The target is a metal-dependent transcriptional regulator from Alicyclobacillus, possibly just one domain of it.

Target sequence: MPFSPTQEDYLEAIWDLTMRHGYVRVKDVATTLEINSSAVSKMIEKLHKDGIVERRRYMGFRMTPDGYQRGQKLHERRTVIKAFLERMELDSSDTVHQTVEGVEHYVSDEVLNNMRHFLDFIQLHPQWWEQYRNWRKFDNVQNEDVQNDESFNP

Starting antibody Fv: VH: QVQLQQSGAELARPGASVKLSCKASGYTFTSYNMNWVKQRTGQGLEWIGEIIISSGKLYYNEKFKGKATLTADKSSSTAYMQLSSLTSEDSAVYFCTRISYNEEDDTFKLDYWGQGTLVTVSA VL: QAVVTQESALTTSPGETVTLTCRSSTGAVTDGNNANWVQEKPDHLFTGLIGGTSKRVPGVPARFSGSLIGDKAALTITGAQTEDEAIYFCALLFEDVIVFGGGTKLTVL

Co-folded model of the target and the binder:
């Protein structure tokens, strides 16, 4: 069953906190997502009913095996998207972060797989990658000429 | 004023059972959890177990499974601990203590304690 | 099997700051261990002081504070008073079990 973008944000935060601390508290999720604790508690109840997390007596909550597997998949998706965007040599790491946050929920398995294949290709073909980078560094006059069929223009 | 009033001292023979009580007052009994702790002379404290008053759910230290049985009576705001098959190792002072829990940050406090009940097991 | 270790005894003077520590045999103490501090005075007068590492029980004087210092839970008494002479127990949560330390006898001279 697919998660909403909001649920995916929760799952990613919970997964990251689980990897760092081994347990997750409502307060920590609220701080990470910059939202109030009552909203977090409501979502945690929903994720609990869906078998993604479970409550622990006095120790917050933790991911179930299914929740952990789904969170790991979302983390791997984010990693691929980030690596792809880093190859674009954007102005700052903030630009990469903001872009990942904005698009990650809408990247299908097909798109992600093609991003991964592209990254593999340029790793195996460094001469092609350097030719592309040099082409990209030209003044955009050549690539922005009328009838340019390059896909890099906004 | 929160108070936990425990029953009086018990003198028992080996093999007998005793039932200790802890009467709560000054707060809503079902909103807190009750714990029991053992203190032997010259020894530290041992946690025996917890009863979640609202649900009746029980948690035991493995060492005390089969030895201690925790119950509660909501109508009298009283928690109970029965100790069975008594031996000299069970001679100790037993305390009830309340846990207050904050689910937002998952913290708890052992905030109020009873006065203790001395159990003496002698042949 | 978890063991919780405390100093057996400490001595301080009125007005001094003293720190009691609480170590776990399983590793560093974290907020997940929900450290509690409890005071025992004669005759078996137990008072909860701190829970959740640093959360003071209502009515407990502000000179008592809880924290994590290095790998341990700590109880700090800032400006110790003669009535603070007592035995102090820490308790740590490990999964479903609460484990007490051996207690620290604090003497205030």
């Amino acid at each position: 069953m697919p998660f909403s973008p909001t649920q995916e944000d929760y799952l990613e935060a919970i997964w990251d906190l689980t990897m760092r601390h081994g347990y997750v508290r409502v307060k920590d999720v609220a701080t990470t997502l910059e939202i109030n604790s009552s909203a977090v508690s409501k979502m945690i109840e929903k994720l609990h009913k869906d078998g993604i997390v479970e409550r622990r007596r006095y120790m917050g909550f933790r991911m179930t095996p299914d929740g952990y597997q789904r969170g790991q998949k979302l983390h791997e998706r984010r990693t691929v998207i980030k690596a792809f965007l880093e190859r674009m040599e954007l102005d700052s790491s903030d630009t990469v972060h903001q872009t990942v946050e904005g698009v990650e929920h809408y990247v299908s398995d097909e798109v992600l797989n093609n991003m991964r294949h592209f990254l593999d290709f340029i790793q195996l073909h460094p001469q092609w990658w350097e030719q592309y980078r040099n082409w990209r560094k030209f003044d955009n006059v050549q690539n922005e000429d009328v009838q340019n069929d390059e896909s890099f223009n906004p | 004023q929160v108070q936990l009033q425990q029953s009086g001292a018990e003198l028992a023979r080996p093999g007998a059972s005793v039932k200790l009580s802890c009467k709560a007052s000054g707060y809503t009994f079902t909103s807190y959890n009750m714990n029991w702790v053992k203190q032997r002379t010259g020894q530290g404290l041992e946690w025996i177990g917890e009863i979640i008053i609202s649900s009746g759910k029980l948690y035991y230290n493995e060492k005390f499974k089969g030895k201690a049985t925790l119950t509660a009576d909501k109508s009298s705001s009283t928690a109970y601990m029965q100790l069975s098959s008594l031996t000299s190792e069970d001679s100790a002072v037993y305390f009830c203590t309340r846990i207050s829990y904050n689910e937002e940050d998952d913290t708890f406090k052992l905030d109020y304690w009873g006065q203790g009940t001395l159990v003496t097991v002698s042949a | 099997q978890a063991v919780v270790t405390q100093e057996s005894a400490l001595t301080t003077s009125p007005g001094e700051t003293v720190t009691l520590t609480c170590r776990s045999s399983t590793g560093a103490v974290t907020d997940g261990n929900n450290a509690n501090w409890v005071q025992e005075k004669p005759d078996h007068l137990f008072t909860g002081l701190i829970g959740g590492t640093s959360k003071r029980v209502p009515g407990v004087p502000a000179r008592f504070s809880g924290s994590l210092i290095g790998d341990k839970a700590a109880l700090t008494i800032t400006g110790a008073q003669t009535e603070d002479e007592a035995i102090y127990f820490c308790a740590l949560l490990f999964e479903d079990v609460i484990v007490f330390g051996g207690g620290t006898k604090l003497t205030v001279l």

The site combined target helix residues (H21, V26, K27, D28, S37), strand residues (R55, R56, M59, G60) and loop residues (Y23, V24, R25, R57, Y58). It was rich in positive charge, and both antibody chains gathered around its Y58. Numbering runs sequentially along each chain, not by an antibody scheme. All structures and binding outcomes here were computed, and none was measured.

## Step 1: Heavy E103 and D106

The first swaps were heavy E103->D and D106->S, both in CDR-H3. E103 had only grazed target V26 and R55, while D106 had rested against target R25 and G60 and hydrogen-bonded to the G60 backbone.

The variant outperformed the start in silico and became the working design. D103 formed a salt bridge with target R55, S106 kept the R25 contact and the hydrogen bond, and light E95 gained a salt bridge to target R56. The shorter acid may have placed its charge better, though the swaps shared the credit.

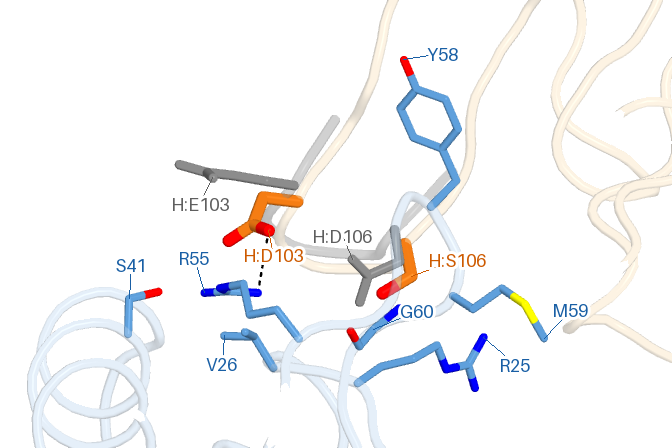
Heavy E103->D and D106->S near target R25, R55 and G60, with old side chains gray, new ones orange and target residues blue. Only one of the repeated predictions is pictured each time, with dashes for its possible hydrogen bonds; the text follows the consensus of the predictions, so the two can differ.

## Step 2: Heavy E50 and Y59

Heavy E50->I and Y59->E altered CDR-H2. E50 had formed a salt bridge with target R57 and both touched and hydrogen-bonded to target Y58. Y59 had leaned on R57.

This pair scored far below the working design, and no reliable pose emerged. Isoleucine can make neither of E50's polar bonds, and the new glutamate apparently could not compensate.

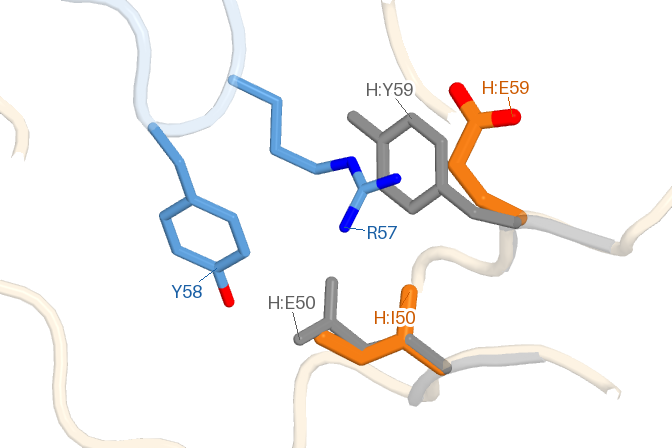
Heavy E50->I and Y59->E, overlaid on the earlier pose beside target R57 and Y58.

## Step 3: Heavy S106 and light D96

Heavy S106->D was paired with light D96->N in CDR-L3. S106 had contacted target R25 and the G60 backbone, and D96 had hydrogen-bonded to target R57 through its own backbone.

Predicted binding was weaker. N96 kept its backbone bond and D106 gained a salt bridge to target R55, but the G60 hydrogen bond disappeared, as did one between heavy E104 and target S37. Those losses, or the missing light-chain charge, may have outweighed the gain.

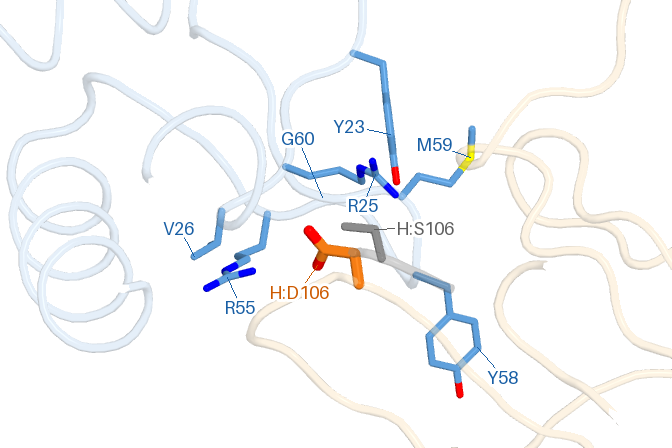
Heavy S106->D near target R25, R55 and G60.

## Step 4: Heavy N33 and S106

Heavy N33->G removed a CDR-H1 side chain that had hydrogen-bonded to target Y58. Heavy S106->T added a methyl group beside target R25 and G60.

The variant was predicted to bind much more weakly. G33 made no lasting contact, and T106 touched target R25 and M59 without bonding to G60. Losing both hydrogen bonds was the likely cost.

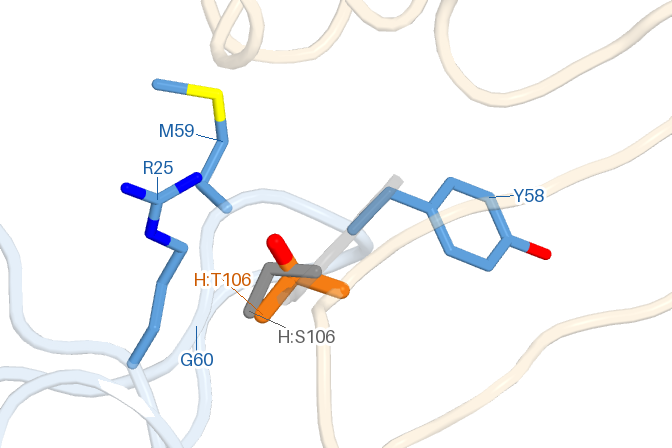
Heavy S106->T among target R25, M59 and G60.

## Step 5: Heavy S106 and light L93

Heavy S106->L replaced the serine by target R25 and G60, while light L93->M changed a CDR-L3 residue that had lain against target Y58 and M59.

Together they underperformed by a wide margin in silico. L106 touched target R25, M59 and G60 but offered no hydroxyl, and M93 lost M59. Heavy E104 also lost its bonds to target K27 and S37, suggesting that the leucine's bulk may have shifted CDR-H3.

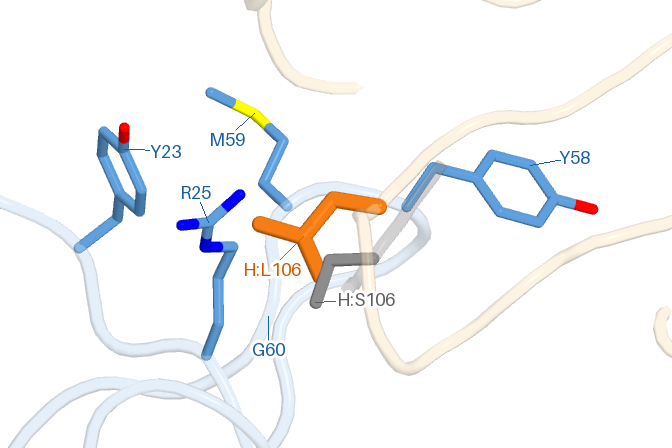
Heavy S106->L beside target R25, M59 and G60.

## Step 6: Heavy E50 and light G32

Heavy E50->K reversed the charge facing target R57 and Y58. Light G32->Y enlarged a CDR-L1 residue that by then only brushed target Y23 and M59.

The result scored far below the working design, without a trustworthy pose. Lysine probably repelled R57, and the tyrosine's own effect could not be separated.

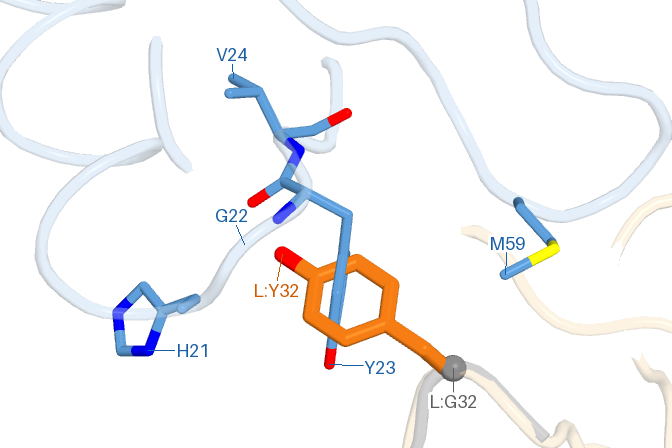
Light G32->Y, overlaid on the earlier pose near target H21, Y23 and M59.

## Step 7: Heavy E50 and light E95

Heavy E50->P and light E95->M each replaced an acid. E50 had engaged target R57 and Y58, and E95, in CDR-L3, had paired with target R56.

Binding was predicted to be far worse, and the model could not place the antibody with confidence. Both salt bridges had become impossible, and proline may also have distorted the backbone.

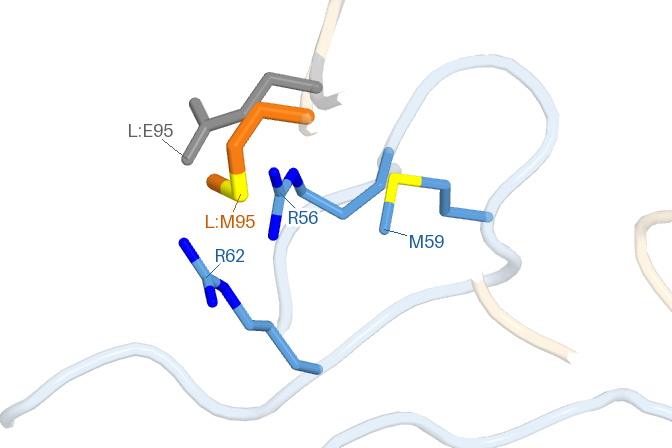
Light E95->M, overlaid on the earlier pose near target R56, M59 and R62.

## Step 8: Heavy E50 and light D96

Heavy E50->Y and light D96->F put aromatic rings in place of two acids. E50 had bonded to target R57 and Y58, and D96's backbone to R57.

The variant greatly underperformed in silico, again with an uncertain pose. Rings can stack on arginine, but here they seemed poor substitutes for charge. Every replacement of E50 had fared badly, although each came with a second swap.

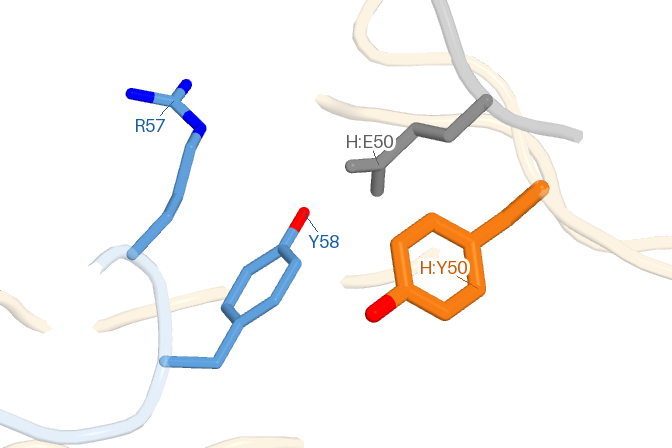
Heavy E50->Y beside target R57 and Y58.

## Step 9: Light G32 and L93

Light G32->R and L93->F both added bulk. G32 had scarcely reached target Y23 and M59, whereas L93 had sat against target Y58 and M59.

This variant was predicted to bind more tightly and became the working design. R32 lay against target Y23 and R25 and hydrogen-bonded to the Y23 backbone, despite R25's like charge. F93 kept the leucine's partners, and light D96 gained a salt bridge to target R56. Fuller packing plausibly outweighed the loss of hydrogen bonds from heavy S106 and light N34 to the backbone of target G60 and Y58, respectively.

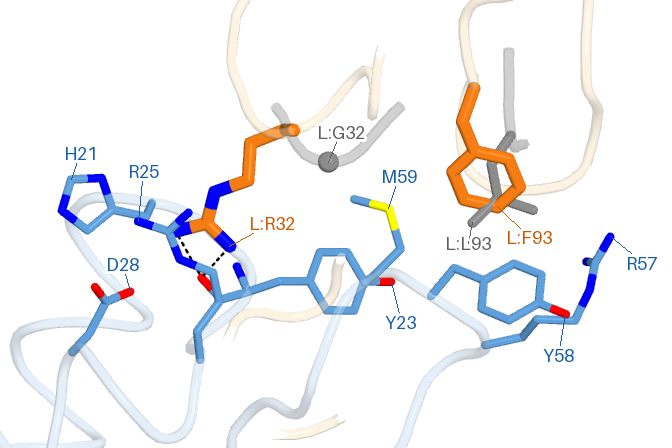
Light G32->R and L93->F near target Y23, R25, Y58 and M59.

## Step 10: Heavy D103 and light D31

Heavy D103->P replaced the salt-bridge partner of target R55. Light D31->S changed a CDR-L1 acid that was then only skimming target R25.

The pair scored far below the new working design and yielded no dependable pose. Less negative charge facing a basic site, or a proline-constrained CDR-H3, could have been responsible.

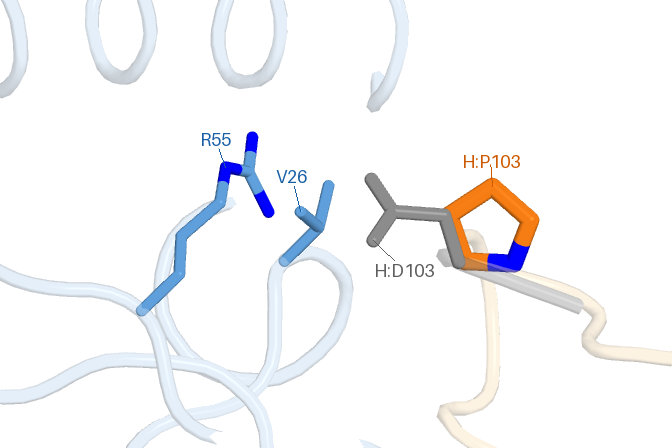
Heavy D103->P, overlaid on the earlier pose near target V26 and R55.

## Step 11: Light R32 and F93

Light R32->L and F93->L introduced two leucines. R32 had engaged target Y23 and R25, and F93 had covered target Y58 and M59.

The model predicted worse binding. L32 touched target Y23 and M59 but made no hydrogen bond, while L93 kept the same partners. The heavy S106 and light N34 hydrogen bonds returned, but light D96 lost its bridge to target R56. That bridge and the larger side chains apparently mattered more.

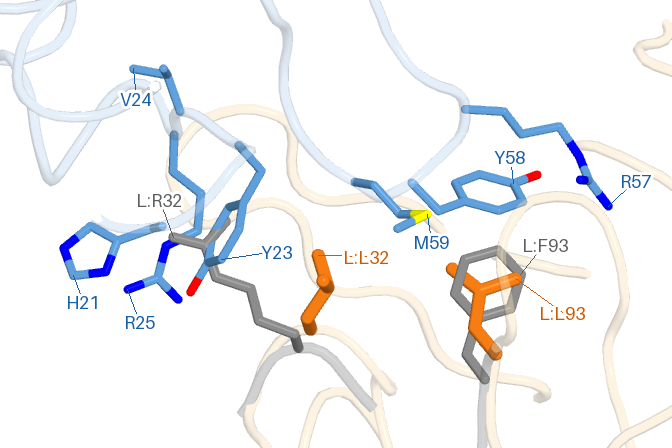
Light R32->L and F93->L near target Y23, R25, Y58 and M59.

## Step 12: Heavy S106 and light F93

Heavy S106->D and light F93->L restored two starting residues. S106 had touched target R25, and F93 target Y58 and M59.

This combination was predicted to bind far worse. D106 touched target R25 and bonded to the G60 backbone, and L93 retained its partners, but heavy D103 lost its salt bridge to target R55. The nearby acids may have interfered with each other, although the smaller residue at light 93 could also have contributed.

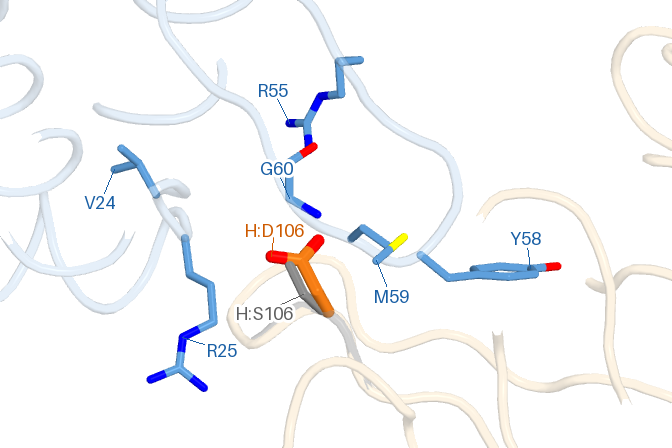
Heavy S106->D near target R25, R55 and G60.

## Step 13: Heavy E104 and F108

Heavy E104->D shortened a residue that had made backbone-to-backbone hydrogen bonds with target V26 and K27 and a further bond to target S37. Heavy F108->Y added a hydroxyl to a ring resting on target Y58.

In silico, the variant underperformed badly. D104 barely reached target K27. Y108 stayed on Y58 and bonded to target R57, but heavy N33, I99 and Y101 all lost Y58. The antibody seemed to have shifted, and new contacts, including heavy W47 against Y58, did not compensate.

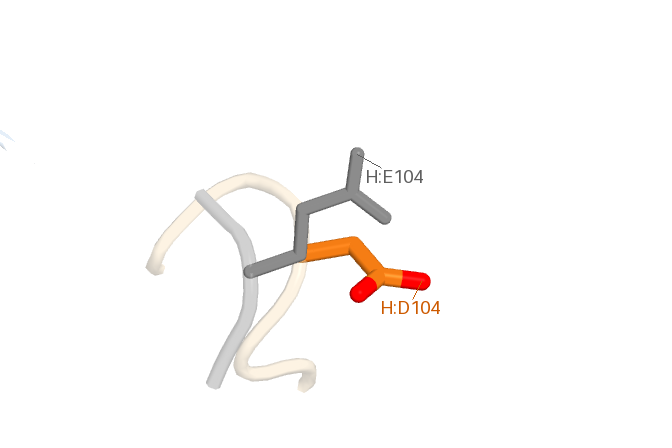
Heavy E104->D, with the old binder overlaid on the new pose and no target residue close enough to draw.

## Step 14: Heavy I99 and Y101

Heavy I99->P and Y101->F changed two CDR-H3 residues that had both pressed against target Y58.

The variant scored below the working design. F101 held its contact, but P99 hardly met Y58. Heavy E104 lost its hydrogen bonds to target V26, K27 and S37, perhaps because proline reshaped the loop. New salt bridges from light D31 to target R25 and K27 were not enough.

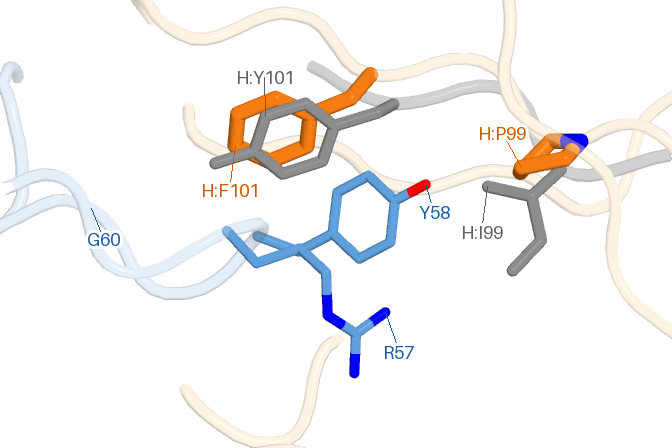
Heavy I99->P and Y101->F near target R57, Y58 and G60.

## Step 15: Heavy N33 and E104

Heavy N33->L and E104->L made two polar positions hydrophobic. N33 had hydrogen-bonded to target Y58, and E104 to target V26, K27 and S37.

Much weaker binding was predicted. L33 only grazed target R57, and L104 only grazed K27. Heavy I99 and Y101 lost target Y58, and heavy D105 lost K27. As in step 13, removing polar anchors appeared to let the pose slip.

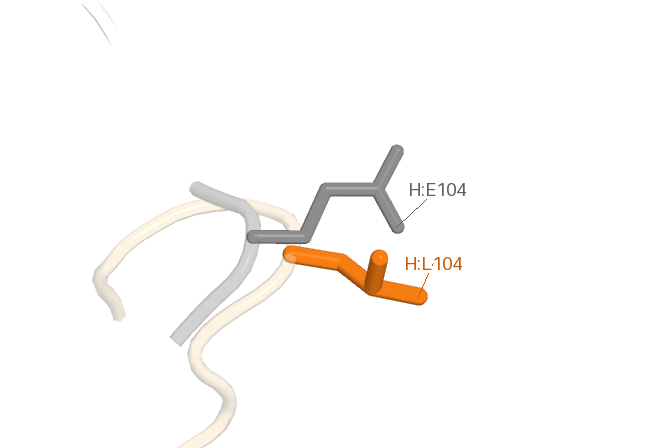
Heavy E104->L, with the old binder overlaid on the new pose and no target residue close enough to draw.

## What the predictions favor

The best design came from step 9 and carried heavy E103->D and D106->S with light G32->R and L93->F. It was predicted to bind far better than the start, with moderate confidence in the modelled interface.

Final design: VH: QVQLQQSGAELARPGASVKLSCKASGYTFTSYNMNWVKQRTGQGLEWIGEIIISSGKLYYNEKFKGKATLTADKSSSTAYMQLSSLTSEDSAVYFCTRISYNDEDSTFKLDYWGQGTLVTVSA VL: QAVVTQESALTTSPGETVTLTCRSSTGAVTDRNNANWVQEKPDHLFTGLIGGTSKRVPGVPARFSGSLIGDKAALTITGAQTEDEAIYFCALFFEDVIVFGGGTKLTVL

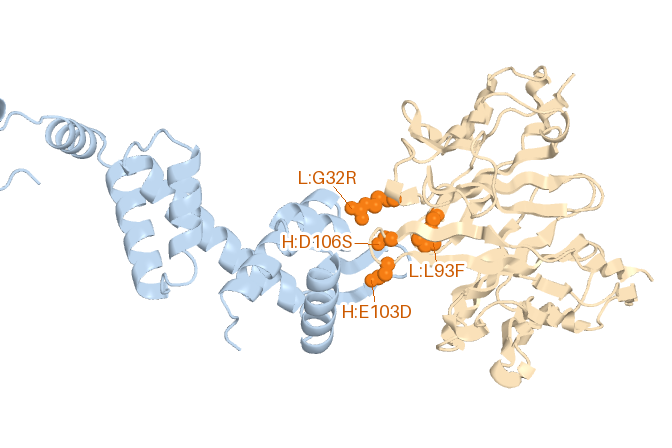
The whole final complex, with the target pale blue, the binder pale orange and side chains that differ from the start as orange spheres.

Because swaps came in pairs, each positional preference is an inference. The predictions favored enclosing target Y58 with hydrophobic side chains (heavy I99, Y101 and F108, and light F93) and hydrogen-bonding partners (heavy N33 and E50). They favored acids facing the target's strand and loop arginines: heavy D103 for R55, light D96 for R56 and heavy E50 for R57. Heavy E104 anchored CDR-H3 at target V26, K27 and S37. A small, neutral serine suited heavy 106, and a long, hydrogen-bonding arginine suited light 32 beside target Y23.

The changes to avoid, by these predictions, were replacing heavy E50 or N33, shortening or neutralizing heavy E104, enlarging heavy S106 and putting proline into CDR-H3. New salt bridges did not rescue variants that gave up these features.